A tryptophan lies in the loop that ends this target, a 5-hydroxyisourate hydrolase from Mycosphaerellales, beside a site made of strands and loops. Facing it is a 67-residue minibinder. Every structure and outcome here comes from computer prediction, with nothing measured at the bench.

Target: MADSPRPFITCHVLDTVAGKPGPGIAVHLRLLSPLPYPTNSSSEPYLWTAKTNSDGRVTGWEPSPPSSSSSSSPPSSSSAEPTELNAVVAQLKRELNEEEQMLFSLTFETEKYYGKGKTFWPEVELRFAAQRGEAHYHVPLLLGPWSYTTYRGS

Starting binder: GLRLKLLRLTVTRFEDDDGEYKYKYTIVIVLEDDDGDDIIIVINIVVDAETGEIVDVTVTIFIIKKQ

Predicted starting complex, target first:
Amino acid sequence: MADSPRPFITCHVLDTVAGKPGPGIAVHLRLLSPLPYPTNSSSEPYLWTAKTNSDGRVTGWEPSPPSSSSSSSPPSSSSAEPTELNAVVAQLKRELNEEEQMLFSLTFETEKYYGKGKTFWPEVELRFAAQRGEAHYHVPLLLGPWSYTTYRGS
Amino acid sequence: GLRLKLLRLTVTRFEDDDGEYKYKYTIVIVLEDDDGDDIIIVINIVVDAETGEIVDVTVTIFIIKKQ
């Protein structure tokens, strides 16, 4: 197994109509609720970005914006506020009760992948609820230029 | 055994490089094996829109390992 820990959320794009993976697709992961701290300035939600690799997978995330460009989004009242996905999730799991869920969205930049005029989808956004008791979520996108399917993966 | 998780058929119409219209039928089958891996079978069938003849069949198999 890899040396780094598995992200709480992974995803995978398969271009089913072309019969191949969907590589190089920009993907944005957003925590919609609940937020573990008061929002970073301007009420921005927690956001992470990645691109799918040659197999169409996202296996790691970067916080957005990066630390070097974060002057407009200062942290909450605590300088120790985590920004890595797994650290944010671990904090939420300590604070949530059994009835509370974490709401996430994944946004896939599909028009850039297919080209203008070559797809119905300017982007694909998938919203899902995650439970505090689950170790991991995998979200496959079975993508076509005029239809798509998703399901909860293993 | 194998457990069926998803079966989907979609159809699109497109114009090929020669300006001839085709239909592309895409069949996606998602199966889960006993190890929890997904086996995704994608069948693409291209049909000439004028004649109804099958002009191409492609089968692609993806395996998504659990973990």
């Amino acid at each position: 197994m890899a040396d780094s820990p598995r992200p709480f959320i992974t995803c995978h794009v398969l271009d089913t109509v072309a019969g191949k993976p969907g590589p190089g697709i920009a993907v944005h992961l957003r925590l919609l609720s609940p937020l573990p701290y008061p929002t970073n300035s301007s009420s921005e939600p927690y956001l992470w970005t990645a691109k799918t690799n040659s197999d169409g997978r996202v296996t790691g995330w970067e916080p957005s914006p990066p630390s070097s460009s974060s002057s407009s989004s200062p942290p909450s009242s605590s300088s120790a506020e985590p920004t890595e996905l797994n650290a944010v999730v671990a904090q939420l799991k300590r604070e949530l009760n059994e009835e509370e869920q974490m709401l996430f969205s994944l946004t896939f930049e599909t028009e850039k992948y297919y080209g203008k005029g070559k797809t119905f989808w300017p982007e694909v956004e998938l919203r899902f609820a995650a439970q505090r008791g689950e170790a991991h979520y995998h979200v496959p996108l079975l993508l076509g230029p005029w239809s798509y399917t998703t399901y909860r993966g293993s | 055994g194998l457990r069926l998780k998803l079966l989907r058929l979609t159809v699109t119409r497109f114009e090929d490089d020669d300006g001839e219209y085709k239909y592309k039928y895409t069949i996606v089958i998602v199966l889960e094996d006993d190890d929890g891996d997904d086996i995704i079978i994608v069948i693409n069938i291209v049909v000439d829109a004028e004649t109804g003849e099958i002009v191409d069949v492609t089968v692609t198999i993806f395996i998504i390992k659990k973990q």

Names such as W146, that tryptophan, always mean target residues, while binder residues go by position. The binder initially lays four strands across the site, reaching W146 and Y151 with the first and L14, K20 and P21 with the fourth. Each trial is compared with the parent, the best design so far.

Q: What does F to Y at position 62, in the fourth strand, do?

A: It is predicted to be damaging. Phenylalanine rests against L14, K20 and P21, whereas tyrosine keeps only L14. The added hydroxyl may be awkward on this largely nonpolar patch.

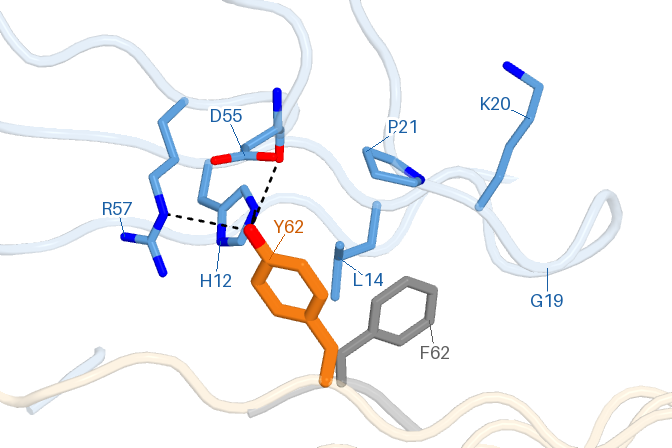
F to Y at position 62 near L14, K20 and P21, with the old side chain gray, the new one orange and target residues blue. Here and below, any dashes link polar atoms that lie close in one sampled model; the discussion ignores those that don't recur across predictions.

Q: What about K to Q at position 24, F to V at 62 and I to A at 63?

A: Together they are predicted to be damaging. Glutamine keeps lysine's hydrogen bond to the V17 backbone but not its packing, and position 63 still only grazes R57. Valine hardly reaches L14, so the lost ring is a plausible, though unisolated, cause.

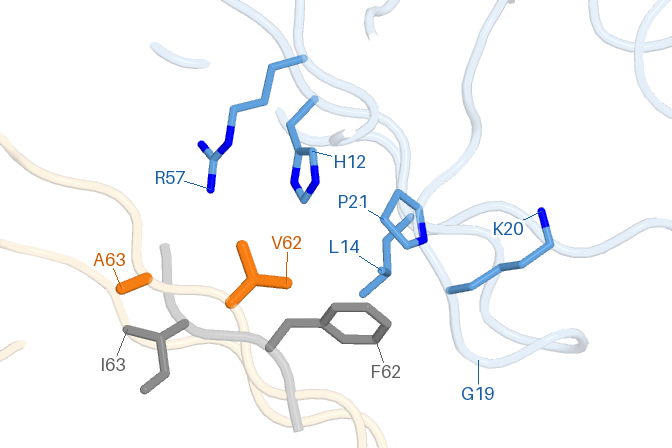
F to V at position 62 and I to A at 63, with L14, K20 and R57.

Q: How do L to Q at position 6, F to R at 62 and I to L at 64 fare?

A: The prediction is severely damaging, with no reliable placement of the binder. The parent uses these positions to cover T149, L14 and H12. Making two of them polar may spoil that packing.

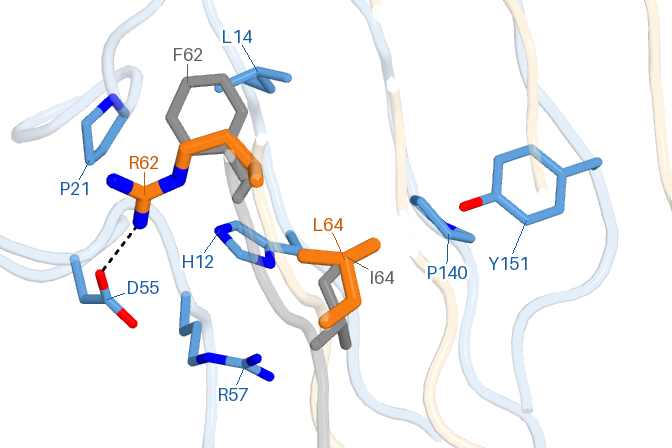
F to R at position 62 and I to L at 64, with H12, L14 and P21.

Q: And L to V at position 6, in the first strand, by itself?

A: This replacement is predicted to be tolerated, with no real change, so the parent stays. Valine retains the contact with T149 and also meets Y151; a smaller nonpolar group seems sufficient.

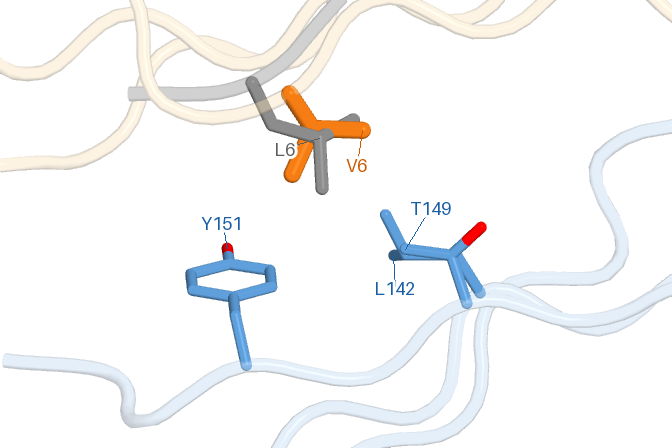
L to V at position 6, with T149 and Y151.

Q: Suppose L to V at position 6 comes with T to Q at 26 and F to W at 62?

A: The trio is predicted to be advantageous and becomes the parent. Valine leans on Y151. In the second strand, glutamine trades packing on T16 and V17 for hydrogen bonds to T16's side chain and backbone. Tryptophan spreads over L14, G19 and K20, while position 24 lets go of V17. Since valine alone changes little, the other replacements probably matter, but their shares are unknown.

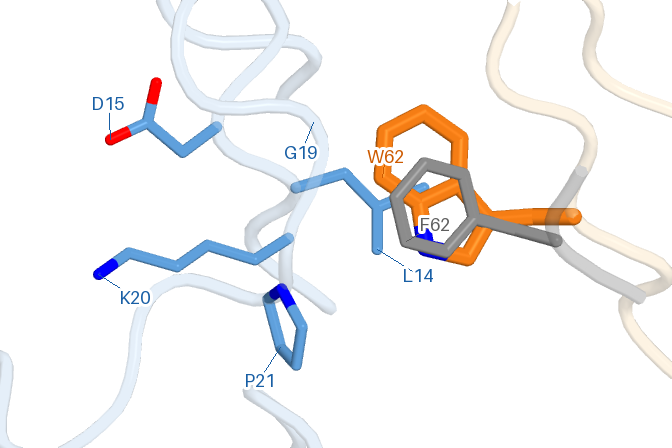
F to W at position 62, with L14, G19 and K20.

Q: What follows from Q to N at position 26?

A: Shortening the amide is predicted to be damaging. Asparagine still bonds to the T16 backbone and now touches V17, but misses the T16 side chain. Glutamine's extra reach appears useful.

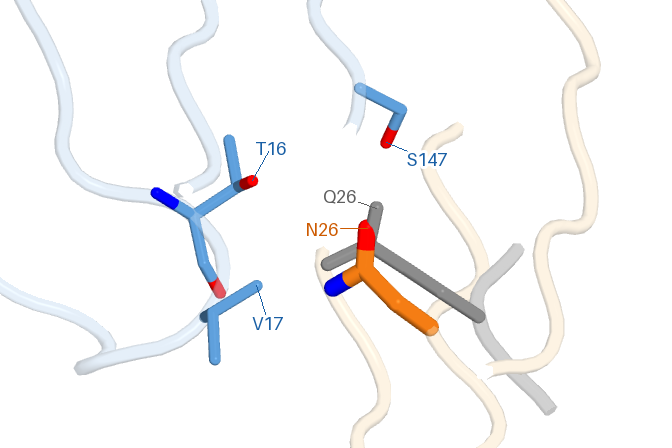
Q to N at position 26, with T16 and V17.

Q: Next, K to E at position 5, T to V at 10 and I to L at 40?

A: These are predicted to be very damaging, leaving the binding geometry uncertain. In the parent, lysine lies along Y151 and bonds to S154 and the R152 backbone, threonine brushes S147, and isoleucine meets L142. Reversing the charge near the target's terminal carboxylate is one possible cause.

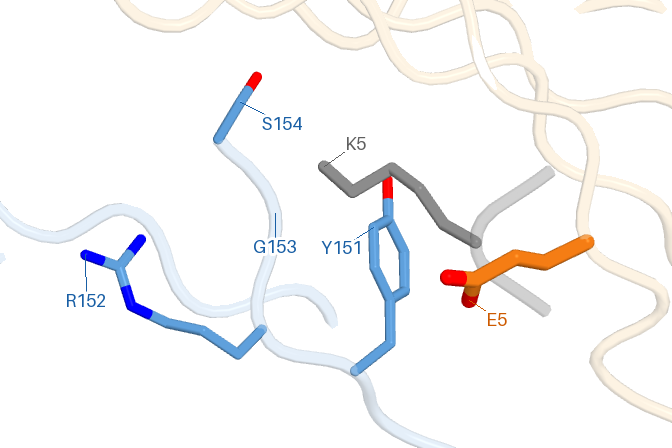
K to E at position 5, with Y151, R152 and S154.

Q: What of L to R at position 9, V to I at 28 and K to P at 66?

A: Predicted to be advantageous, all three carry forward. Position 9 has no consistent partner before or after. Isoleucine adds faint contact with T16 and T149 to that with L142, and proline sits against S154 as lysine did. Proline might stiffen its loop, but the contacts do not explain the gain.

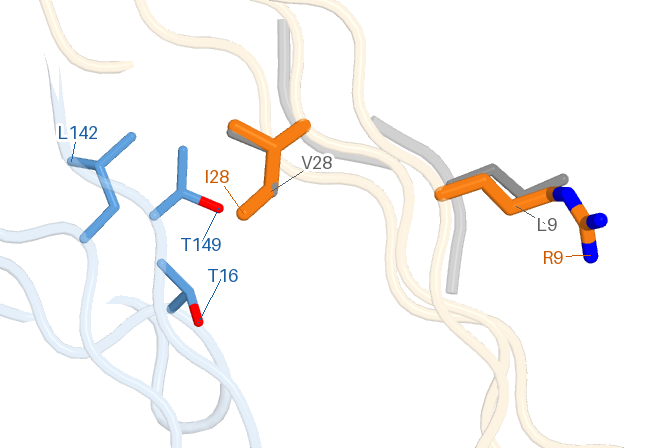
V to I at position 28 and L to R at 9, with T16, L142 and T149.

Q: Now take K to S at position 5, W to N at 62 and Q to H at 67. What results?

A: A strongly damaging effect is predicted. Serine loses S154 and nearly loses Y151. Asparagine keeps L14 and bonds to the G19 backbone but leaves K20. Histidine only rests on R6, whereas the terminal glutamine also engages H136, H138 and S154. Any of these losses could contribute.

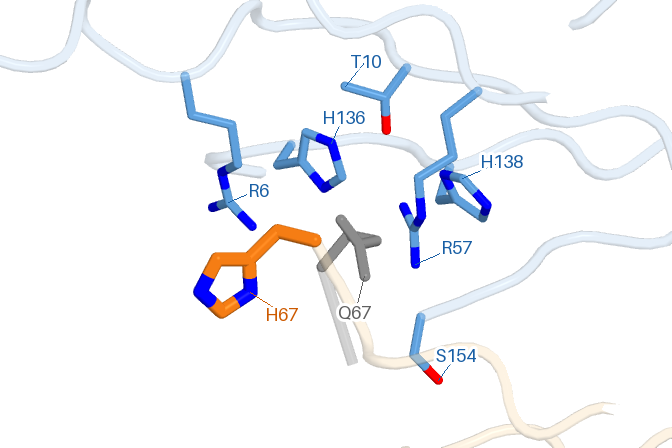
Q to H at position 67, with R6, H136, H138 and S154.

Q: And T to Y at position 10, V to M at 30 and W to N at 62?

A: This set is predicted to be severely damaging, and no trustworthy complex emerges. Larger side chains could crowd S147 and Y151, while asparagine offers far less surface than tryptophan to L14, G19 and K20.

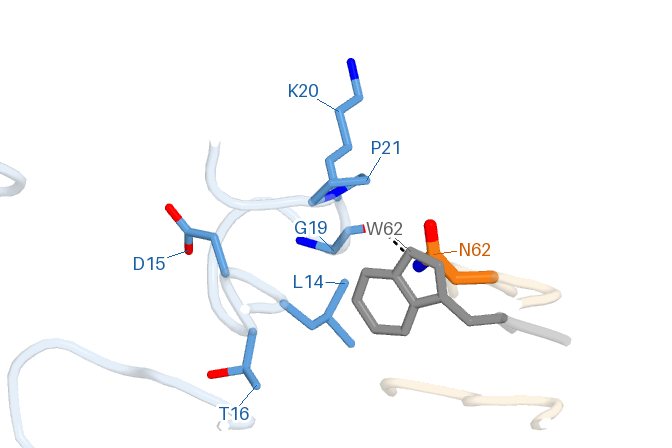
W to N at position 62, with L14, G19 and K20.

Q: What happens with K to L at position 24, in the second strand?

A: The replacement is predicted to be advantageous and joins the parent. Lysine only skims V17, but leucine settles against W146, as do the binder's threonine at 12 and phenylalanine at 14. Swapping a charge for hydrocarbon plausibly helps a nonpolar cluster form around the indole.

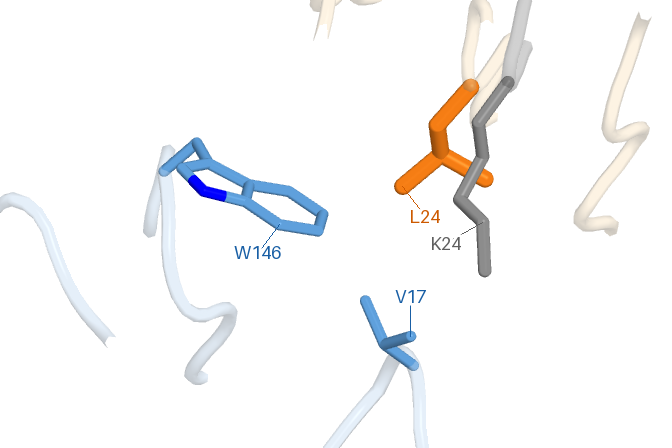
K to L at position 24, with V17 and W146.

Q: How about K to I at position 5, D to N at 38 and N to A at 44?

A: The combination is predicted to be heavily damaging. Isoleucine keeps Y151 but cannot hydrogen-bond to S154. In the third strand, the new asparagine bonds to Y151 without aspartate's packing, and alanine gives up the T16 backbone. Position 24 also slips off W146, so blame cannot be apportioned.

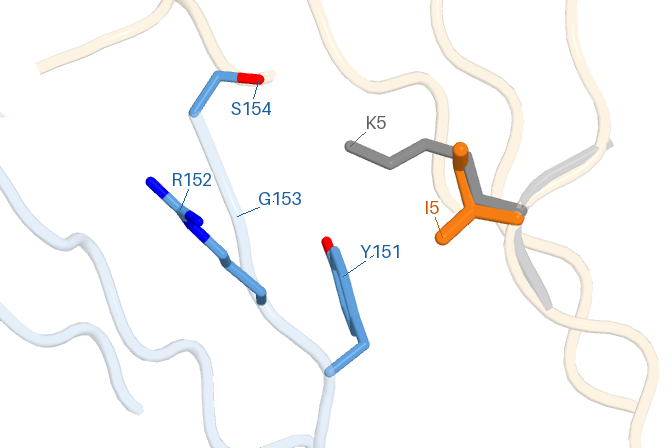
K to I at position 5, with Y151 and S154.

Q: Consider R to Y at position 8, L to Y at 24 and G to R at 36. What then?

A: They are predicted to be very damaging, with no dependable docking. Arginine's bonds to Y148 and T149, leucine's fit against W146 and glycine's spot near S154 are all altered at once. Added bulk may be responsible.

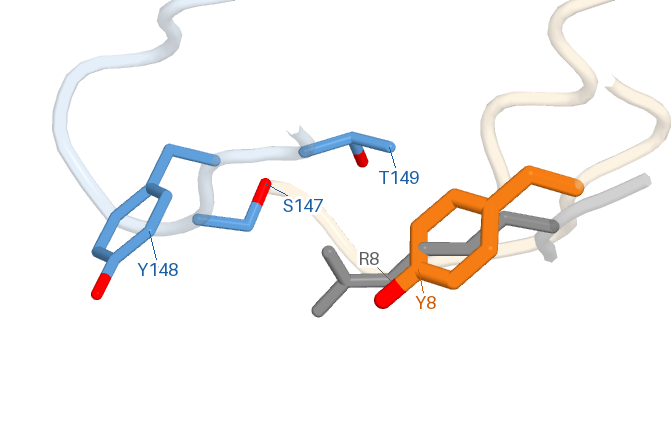
R to Y at position 8, with Y148 and T149.

Q: What comes of R to F at position 8, T to I at 12 and N to Y at 44?

A: The predicted effect is strongly damaging. Phenylalanine forfeits arginine's hydrogen bonds and scarcely meets T149. Isoleucine keeps W146, but position 14 loses it. Tyrosine packs against and bonds to both T16 and V17, going beyond asparagine's backbone bond, so richer local contact is no guarantee of a better design.

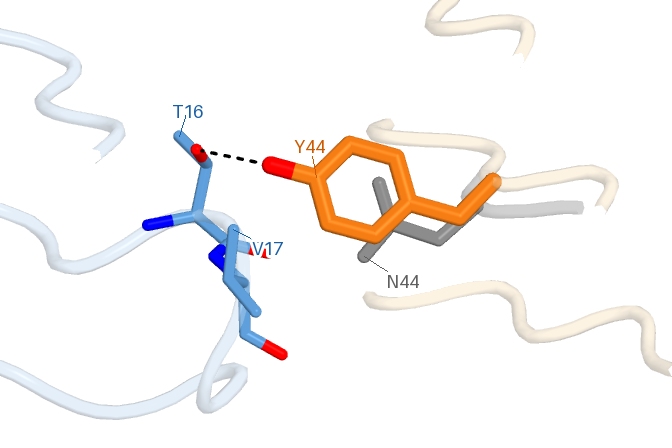
N to Y at position 44, with T16 and V17.

Q: And G to N at position 36, I to M at 40 and I to V at 64?

A: These are predicted to be severely damaging, and the binder finds no convincing position. The parent's isoleucines cover L142 and H12, and its glycine lies near S154. Shape may matter even among nonpolar residues, though no replacement is isolated.

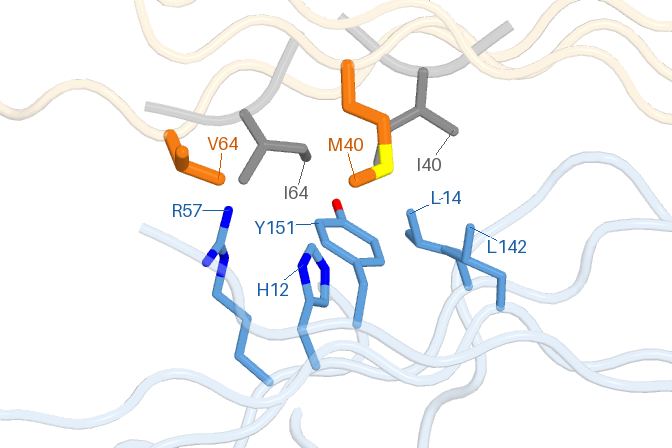
I to M at position 40 and I to V at 64, laid onto the parent's pose, with H12 and L142.

Q: What does F to Y at position 14, in the first strand, change?

A: Very little: it is predicted to be tolerated, and the parent stands. Either ring lies against W146, suggesting room for a hydroxyl here.

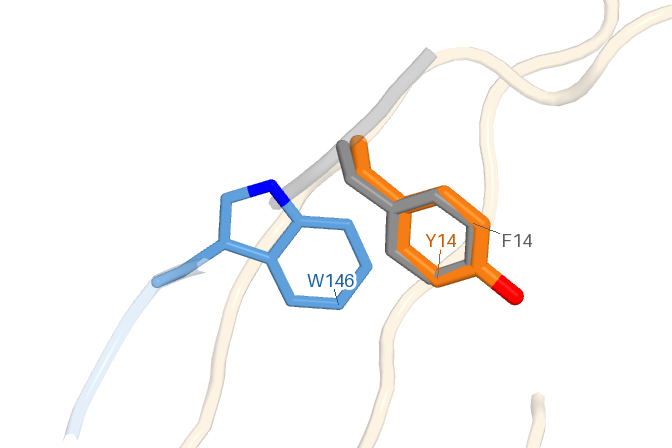
F to Y at position 14, with W146.

Q: What about R to V at position 8?

A: Valine is predicted to be tolerated, about level with the parent, and is not kept. The hydrogen bonds to Y148 and T149 vanish, as does position 24's contact with W146. The contacts leave this unexplained, but caution against treating each as essential.

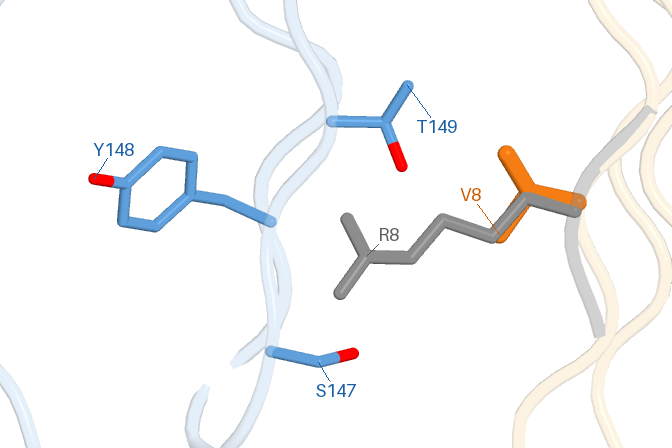
R to V at position 8, with Y148 and T149.

The best design overall is the parent formed by K to L at position 24. It is predicted to be far better than the start, with a confidently modelled interface.

Final binder: GLRLKVLRRTVTRFEDDDGEYKYLYQIIIVLEDDDGDDIIIVINIVVDAETGEIVDVTVTIWIIKPQ

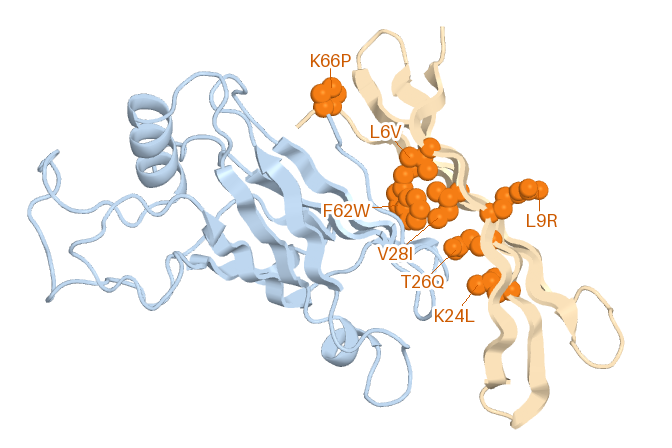
The final complex, with the target pale blue, the binder pale orange and side chains that differ from the start as orange spheres.

For this target, the predictions favor nonpolar cover for W146, with leucine at position 24 and an aromatic ring at 14, and glutamine at 26, long enough to bond with T16's side chain. Tryptophan at 62 over L14, G19 and K20, valines at 6 and 30 against Y151, and isoleucines at 28, 40 and 64 against L142 and H12 belong to the favored design, though their individual contributions remain unproven. The same holds for its polar contacts: lysine at 5 with S154, aspartate at 38 with Y151, asparagine at 44 with T16, and glutamine at 67 with R6, R57 and S154. Position 8 accepts arginine or valine. The predictions argue against asparagine at 26 and tyrosine at 62 and, less certainly, against small or charged residues at 62 or removing several polar contacts together.